The residue to watch on this surface is a lysine at the end of a short helical stretch, because a binder can reach it in several ways: backbone hydrogen bonds, a carboxylate, or the face of an aromatic ring. It belongs to a YhcH/YjgK/YiaL family protein from Clostridium, and the binder is an 89-residue minibinder built of helices. Every structure here is a model, and every change in binding is a computed judgement drawn from how a structure predictor rates the interface; nothing has been measured.

Target sequence: MIFGDINNLGDMEKSLPGPILKTINYLKNNDFLNMKAGVYEIEGNDIFAQVIDATTKEKNDAKPEVHKKYIDVQFSVEGKEKIGFARDTGNNKITEDLLDEKDIKFYENAENEIDLIMKPGNFAVLFPNDVHRPACSVGTPESIRKVIVKVNTALL
Starting binder sequence: MKKEELEELKKQLKFVKDFFSGDNIQLLISMLENFIEESEEFGIKVNKEFLEEAIELLEEMKDSGSINIAKIKKVKFLLQKMLDELDET

Predicted starting complex, target first:
Amino acid sequence: MIFGDINNLGDMEKSLPGPILKTINYLKNNDFLNMKAGVYEIEGNDIFAQVIDATTKEKNDAKPEVHKKYIDVQFSVEGKEKIGFARDTGNNKITEDLLDEKDIKFYENAENEIDLIMKPGNFAVLFPNDVHRPACSVGTPESIRKVIVKVNTALL
Amino acid sequence: MKKEELEELKKQLKFVKDFFSGDNIQLLISMLENFIEESEEFGIKVNKEFLEEAIELLEEMKDSGSINIAKIKKVKFLLQKMLDELDET
């Protein structure tokens, strides 16, 4: 997992894989507050963005999830979001397994989960073995705008 | 027939069919609602009952916060049926 701030990358840019750096540059160069929610191609089906409006919810109402084919690059545009993060231990109870159908698997809970506080400008790169519980409230439920870029692992 | 518009509509359906996350359900619903509207504007015949059922299943999961594999598979089935019908035109 990589956690950063689009406004303060520093030396991190020199260490990012090319497809991830391409994604970070896409995030820097677009005004997502003024974009329509929807799906946008960056590099065909290998890299694409989702501009999403959502309402945060209590942790117990969100499920931890993992992906297999795509890396998630999650980016905060507006509002505050808490994303639960854990490395996948192999011991978490699976509630739904849709990896082959929809590139997603859900757990009931994740062991050793920590909270990432996402504020505007923050991003998180979540690899296939990075479990994440998205859209949790920092305090009470609130509206957020976020961008999720999917990056095909085959590009790495 | 507007071939480019049909192909773009098929891409939208394939996205909803193949991608799901804990935080994109409202986007998926909005994409299906937009699909219905655009198909009418382009004069493309669609099975609205399949689409409305898919939207209802997504709304049920959004509102309950409960992810259900049977509902997700039903959405996938309905959207695949729509894609098959569109390929016949």

That lysine is K102. In the starting design, binder residues V16 and K17, near the end of helix 1, hydrogen-bond to it through their backbones, while F20 and I72 lie against it. Nearby, binder F15 covers target V39, F48 and Q50, L27 sits over target G38 and Q50, and D23 forms a salt bridge with target K146. This design is the first reference.

The first mutant carries V16->F and K17->Q in helix 1 and I67->L in the loop before helix 4. It is predicted to bind more weakly, so the reference stays. In the reference, V16 and K17 make their backbone bonds to K102, and I67 rests against target E96 and F106. The mutant's pose is too uncertain to show what replaces these contacts, and the three substitutions cannot be separated.

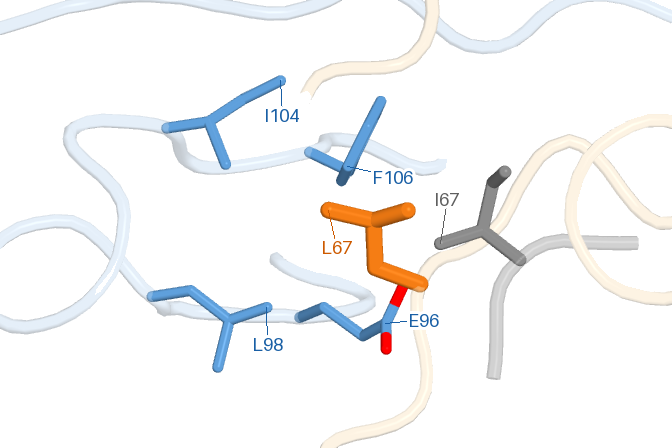
Close-up of I67->L near target residues E96, L98, I104 and F106, with the old side chain gray, the new one orange and the target blue. In every panel, a dashed line is a polar contact in that particular model; the text follows the consensus of the predictions, so the two can differ.

The next mutant has one substitution, K17->V. Predicted affinity decreases, and the reference is kept. The backbone bond from position 17 to K102 disappears, V17 finds no lasting contact on the target, and the whole binder shifts. V16 loses its own bond to K102 and K11 its salt bridge with target E41, although F15 and F19 now reach target N45. A likely reason is that the new pose gives up more polar contacts than it gains.

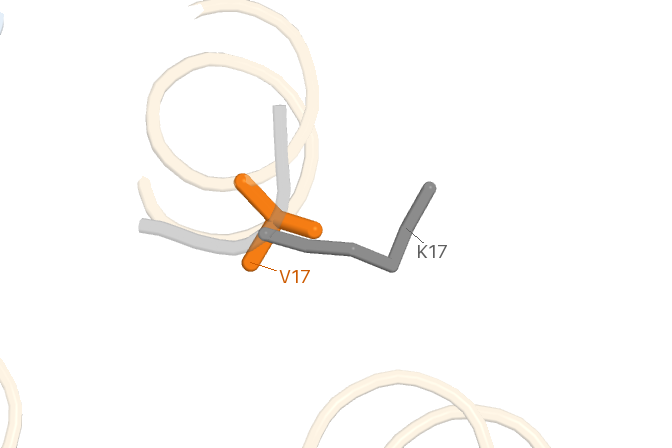
Close-up of K17->V, with the old binder laid onto the new pose; no target residue is close enough to be drawn.

Three substitutions come together in the next mutant: F20->W in the loop after helix 1, D23->E in helix 2 and I72->V in helix 4. The reference again stands, as this mutant is predicted to bind more weakly. F20 touches both K102 and F106, but W20 keeps only K102. V72 also keeps K102 but loses L98, perhaps because valine is smaller than isoleucine. E23 holds the salt bridge with K146 and adds a hydrogen bond to target Q74, yet it lies close to the acidic E65, D72 and E81. Which change matters most is unresolved.

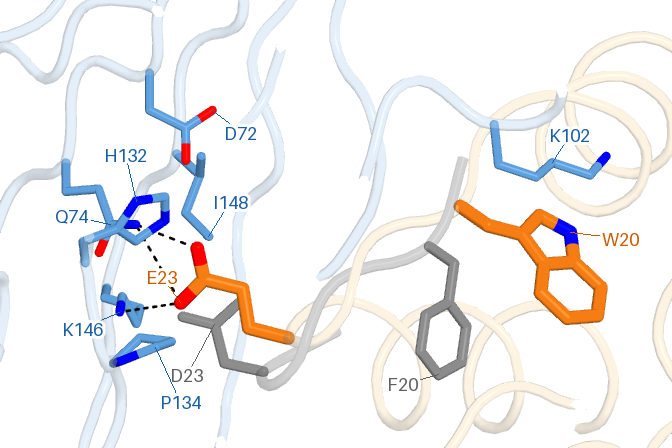
Close-up of F20->W and D23->E with target residues D72, Q74, K102, H132, P134, K146 and I148.

Now K17->Q is combined with I67->P and I69->E, the last at the start of helix 4. Predicted affinity increases, and all three substitutions pass into the new reference. Q17 keeps the backbone bond to K102. P67 still touches F106 and exchanges E96 for K63. E69 stays against L98, as I69 did, and its backbone now hydrogen-bonds to E96, although its own negative charge lies near that glutamate. That added bond may help offset the repulsion, but the gain belongs to the trio.

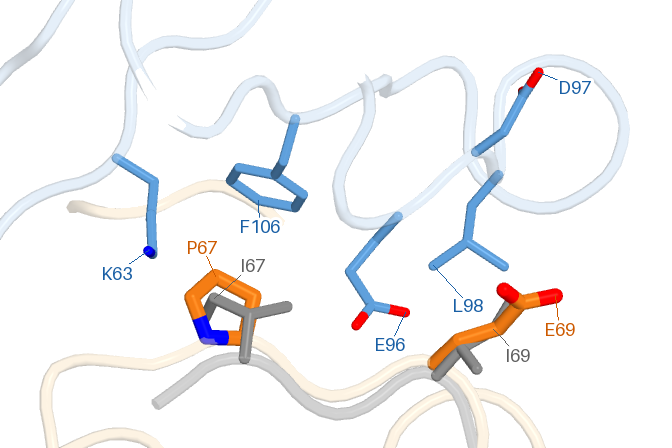
Close-up of I67->P and I69->E with target residues K63, E96, D97, L98 and F106.

L27->M, in the middle of helix 2, is tested alone. The mutant is predicted to bind more weakly, and the reference does not change. L27 lies on G38 and Q50, two strand residues of the target, and M27 lies on the same two. The contacts therefore do not explain the loss.

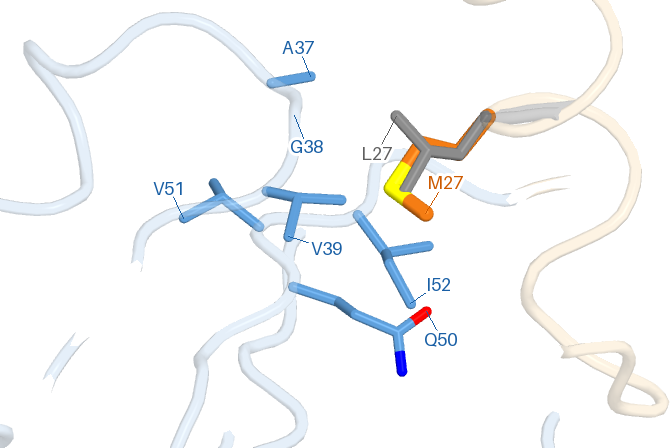
Close-up of L27->M with target residues A37, G38, V39, Q50, V51 and I52.

The following mutant joins F15->V, F20->L and L27->N. Predicted affinity falls sharply, so none of them is carried forward. In the reference, F15 covers V39, F48 and Q50, F20 covers K102 and F106, and L27 covers G38 and Q50. No trustworthy pose emerges for the mutant. One plausible reading is that two aromatic rings are lost while a polar side chain replaces a greasy one, all in the same patch.

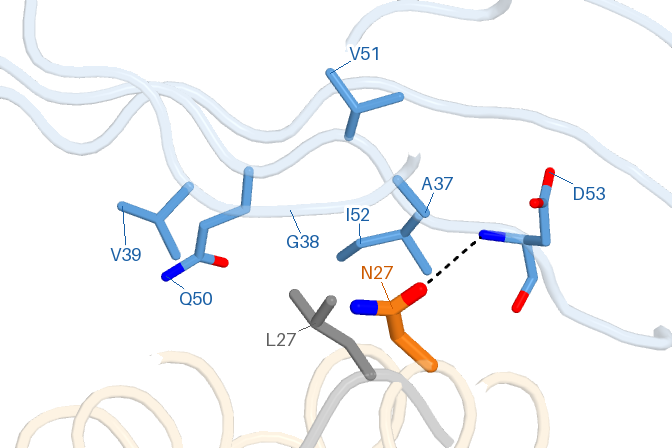
Close-up of L27->N with target residues A37, G38, V39, Q50, V51, I52 and D53.

S30->N, further along helix 2, is made by itself. This mutant is predicted to bind more tightly and becomes the reference. S30 has no lasting contact with the target, whereas N30 rests against A37 and D53 and its side chain hydrogen-bonds to the backbone of D53. The pose shifts too: F19 reaches K69 and D103, and F20 pairs backbone to backbone with K102, while F15 leaves V39 and Q50 and V16 loses its bond to K102. The new side-chain bond probably contributes to the gain, which here can be assigned to a single substitution.

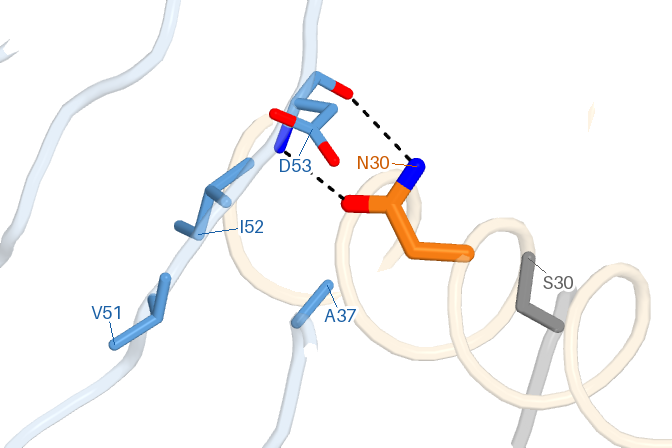
Close-up of S30->N with target residues A37, V51, I52 and D53.

The next mutant pairs F15->W and N24->Q with E69->V. It is predicted to bind much more weakly, and the reference holds. In the shifted pose, E69 forms a salt bridge with K102, and V69 cannot; it only grazes E96. Q24 touches Q50 but loses the hydrogen bond that N24 makes to it. W15 gains V39 and E41 and keeps F48, but leaves Y70. Removing the negative charge beside K102 may be part of the cost, though the other two substitutions could share it.

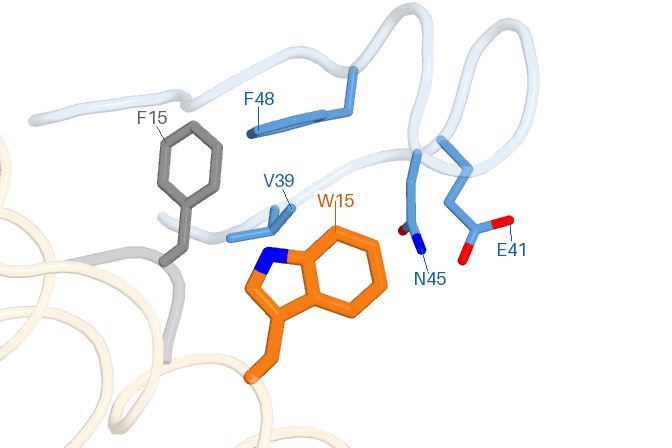
Close-up of F15->W, with the old binder laid onto the new pose, and target residues V39, E41, N45 and F48.

F19->W, Q26->W and E38->T are tried together. Predicted affinity drops by a large margin, leaving the reference in place. There, F19 lies against K69, Y70 and D103; Q26, in helix 2, touches I52 and A54 while its side chain hydrogen-bonds to the backbone of D53; and E38 forms a salt bridge with K36. The mutant gives no reliable pose, but neither tryptophan nor threonine can supply the negative charge that E38 offers K36.

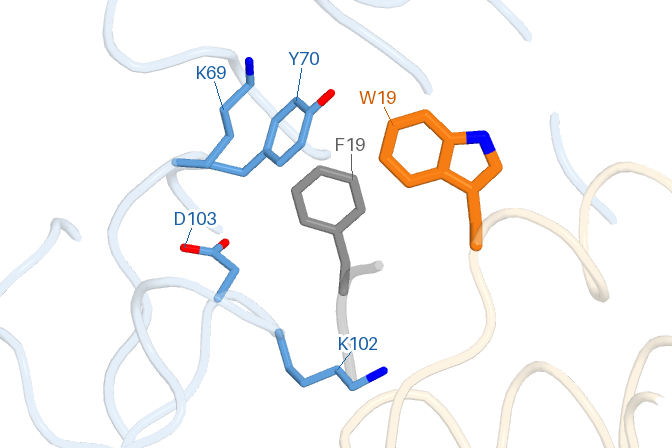
Close-up of F19->W, with the variant laid onto the earlier design's pose, and target residues K69, Y70, K102 and D103.

D18->S, F19->R and Q26->W make up the next mutant. Much weaker binding is predicted, and the reference remains. S18 loses the light contact D18 has with E101, K102 and D103. R19 leaves K69, Y70 and D103 for a hydrogen bond to N45. W26 settles on A54 and T55 without the bond to D53, and the backbone bonds from Q17 and F20 to K102 are gone. Bringing a positive arginine to a site lined by K69 and K102 may be unfavorable, but the three effects are entangled.

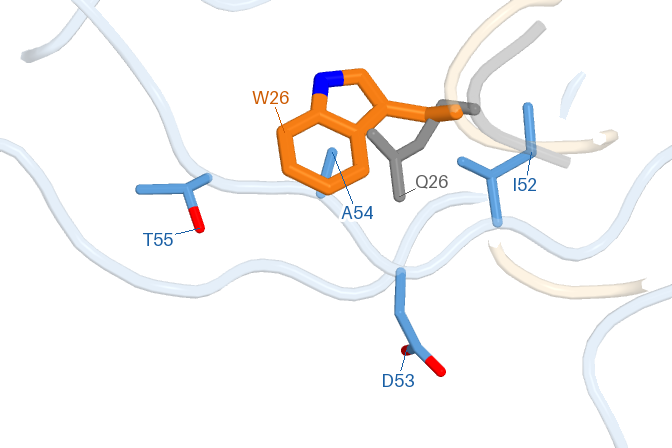
Close-up of Q26->W with target residues I52, D53, A54 and T55.

D18->P stands alone at the end of helix 1. The predicted loss of affinity is large, and the reference stays. P18 grazes the same three residues as D18, so the difference lies elsewhere: F19 loses K69, F20 loses its backbone pairing with K102, and P67 loses K102, despite new contacts from Q12 and F15 to V39. Proline's rigid ring may disturb the turn that positions F19 and F20.

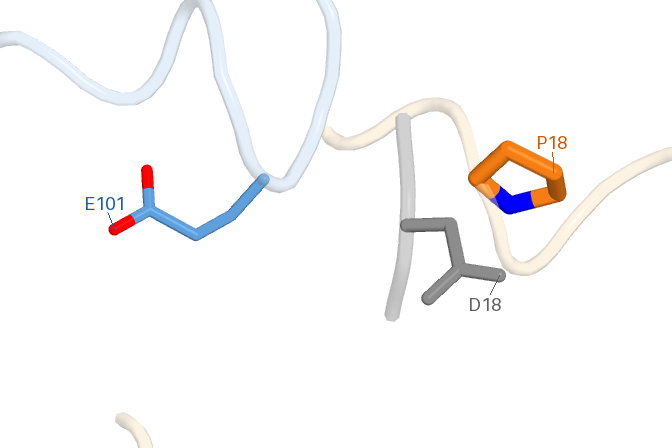
Close-up of D18->P with target residue E101.

The next mutant combines M1->S, F19->N and E59->Q. Predicted affinity increases, and all three substitutions enter the reference. Positions 1 and 59 have no lasting contact with the target before or after. N19 merely brushes K69, Y70, K102 and D103, where F19 lies firmly against three of them. The contacts do not explain the improvement, and it cannot be credited to any one substitution.

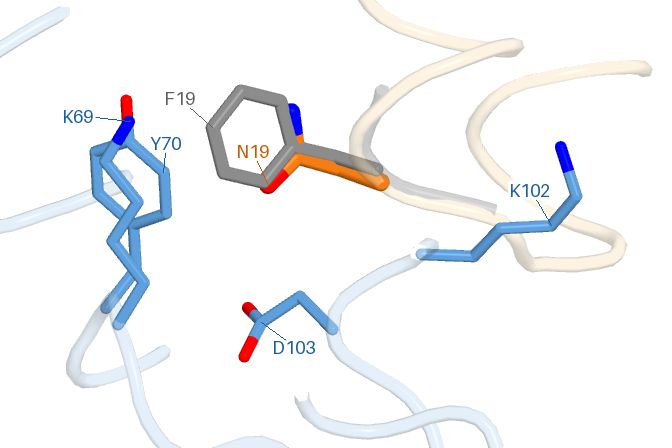
Close-up of F19->N with target residues K69, Y70, K102 and D103.

L6->M, D23->E and E69->D follow as a set. The mutant is predicted to bind far more weakly, so the reference is unchanged. L6 has no steady contact with the target, D23 bridges to K146 and rests on I148, and E69 bridges to K102. The pose is not reliable enough to show their replacements. Aspartate keeps the charge of E69 on a shorter side chain, which may reach K102 less well.

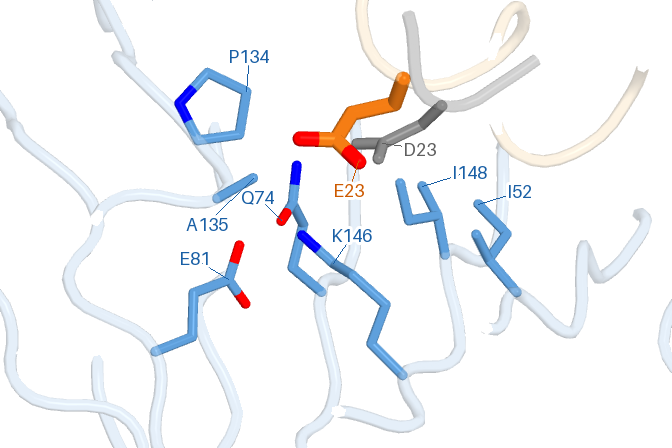
Close-up of D23->E with target residues I52, Q74, E81, P134, A135, K146 and I148.

D23->E returns, now with E38->D in helix 2 and G65->Q in the loop before helix 4. Predicted affinity is essentially unchanged, and the reference is retained. E23 keeps K146 and I148, gains Q74 and P134, and comes near the acidic D72 and E81. D38 still bridges to K36. Q65 replaces the backbone bond of G65 to K63 with one from its side chain to the backbone of K63. The gains and costs seem to balance. Since D23->E is tolerated in this company, it is unlikely to account by itself for the previous mutant's collapse.

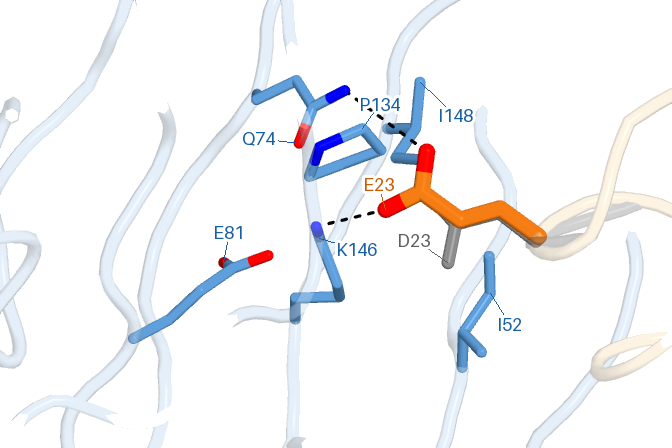
Close-up of D23->E with target residues I52, Q74, E81, P134, K146 and I148.

Another mutant brings Q12->Y, L27->I and S64->V. Predicted binding is much weaker, and the reference stays. Y12 gains firmer contact with V39 and a hydrogen bond to Q50, I27 covers the same G38, Q50 and I52 as L27, and V64 only brushes K63, just as S64 does. Nothing in these contacts accounts for so large a loss.

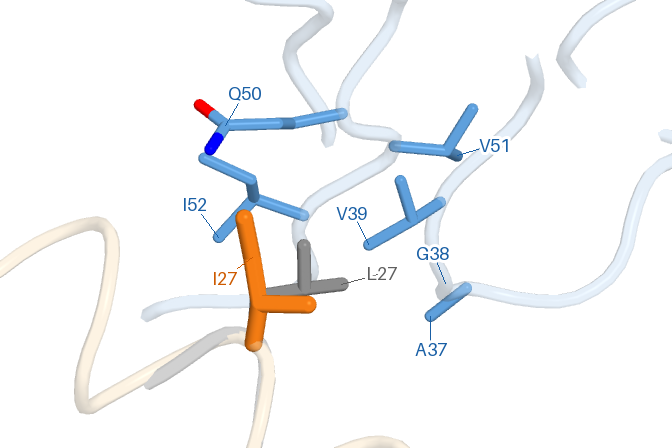
Close-up of L27->I with target residues A37, G38, V39, Q50, V51 and I52.

The best design is therefore the mutant that brought in M1->S, F19->N and E59->Q, on top of K17->Q, S30->N, I67->P and I69->E. It is predicted to bind far more tightly than the starting design.

Final binder sequence: SKKEELEELKKQLKFVQDNFSGDNIQLLINMLENFIEESEEFGIKVNKEFLEEAIELLQEMKDSGSPNEAKIKKVKFLLQKMLDELDET

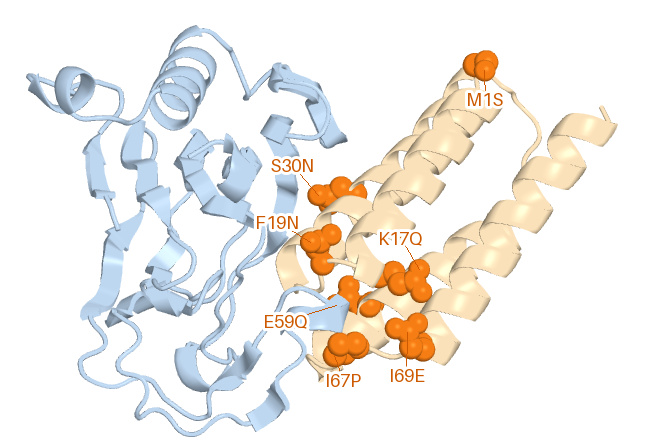
The whole final complex, with the target pale blue, the binder pale orange and the side chains that differ from the start shown as orange spheres.

Taken together, the predictions favor a binder that matches each part of this surface with a different kind of side chain. Over the strands, position 27 wants leucine: methionine alone is predicted to weaken binding, and asparagine and isoleucine appear only in mutants that fare much worse. Positions 15 and 20 seem to want phenylalanine, against F48 and Y70 and against K102, I104 and F106, although their replacements were never tested alone. Along the edge formed by A37 and D53, asparagine at 30 has the clearest support, and glutamine at 26 looks worth keeping for its bond to the D53 backbone.

The target's lysines call for acids: position 23 for K146, where aspartate or glutamate seems to serve, position 38 for K36, and position 69 for K102, where glutamate is the best-supported choice. Position 17 should preserve its backbone bond to K102; glutamine can do so, while valine loses it. What to avoid most clearly is proline at 18. Tryptophan at 15, 19, 20 or 26 and arginine at 19 also look unpromising, with the caution that each was tried only alongside other substitutions.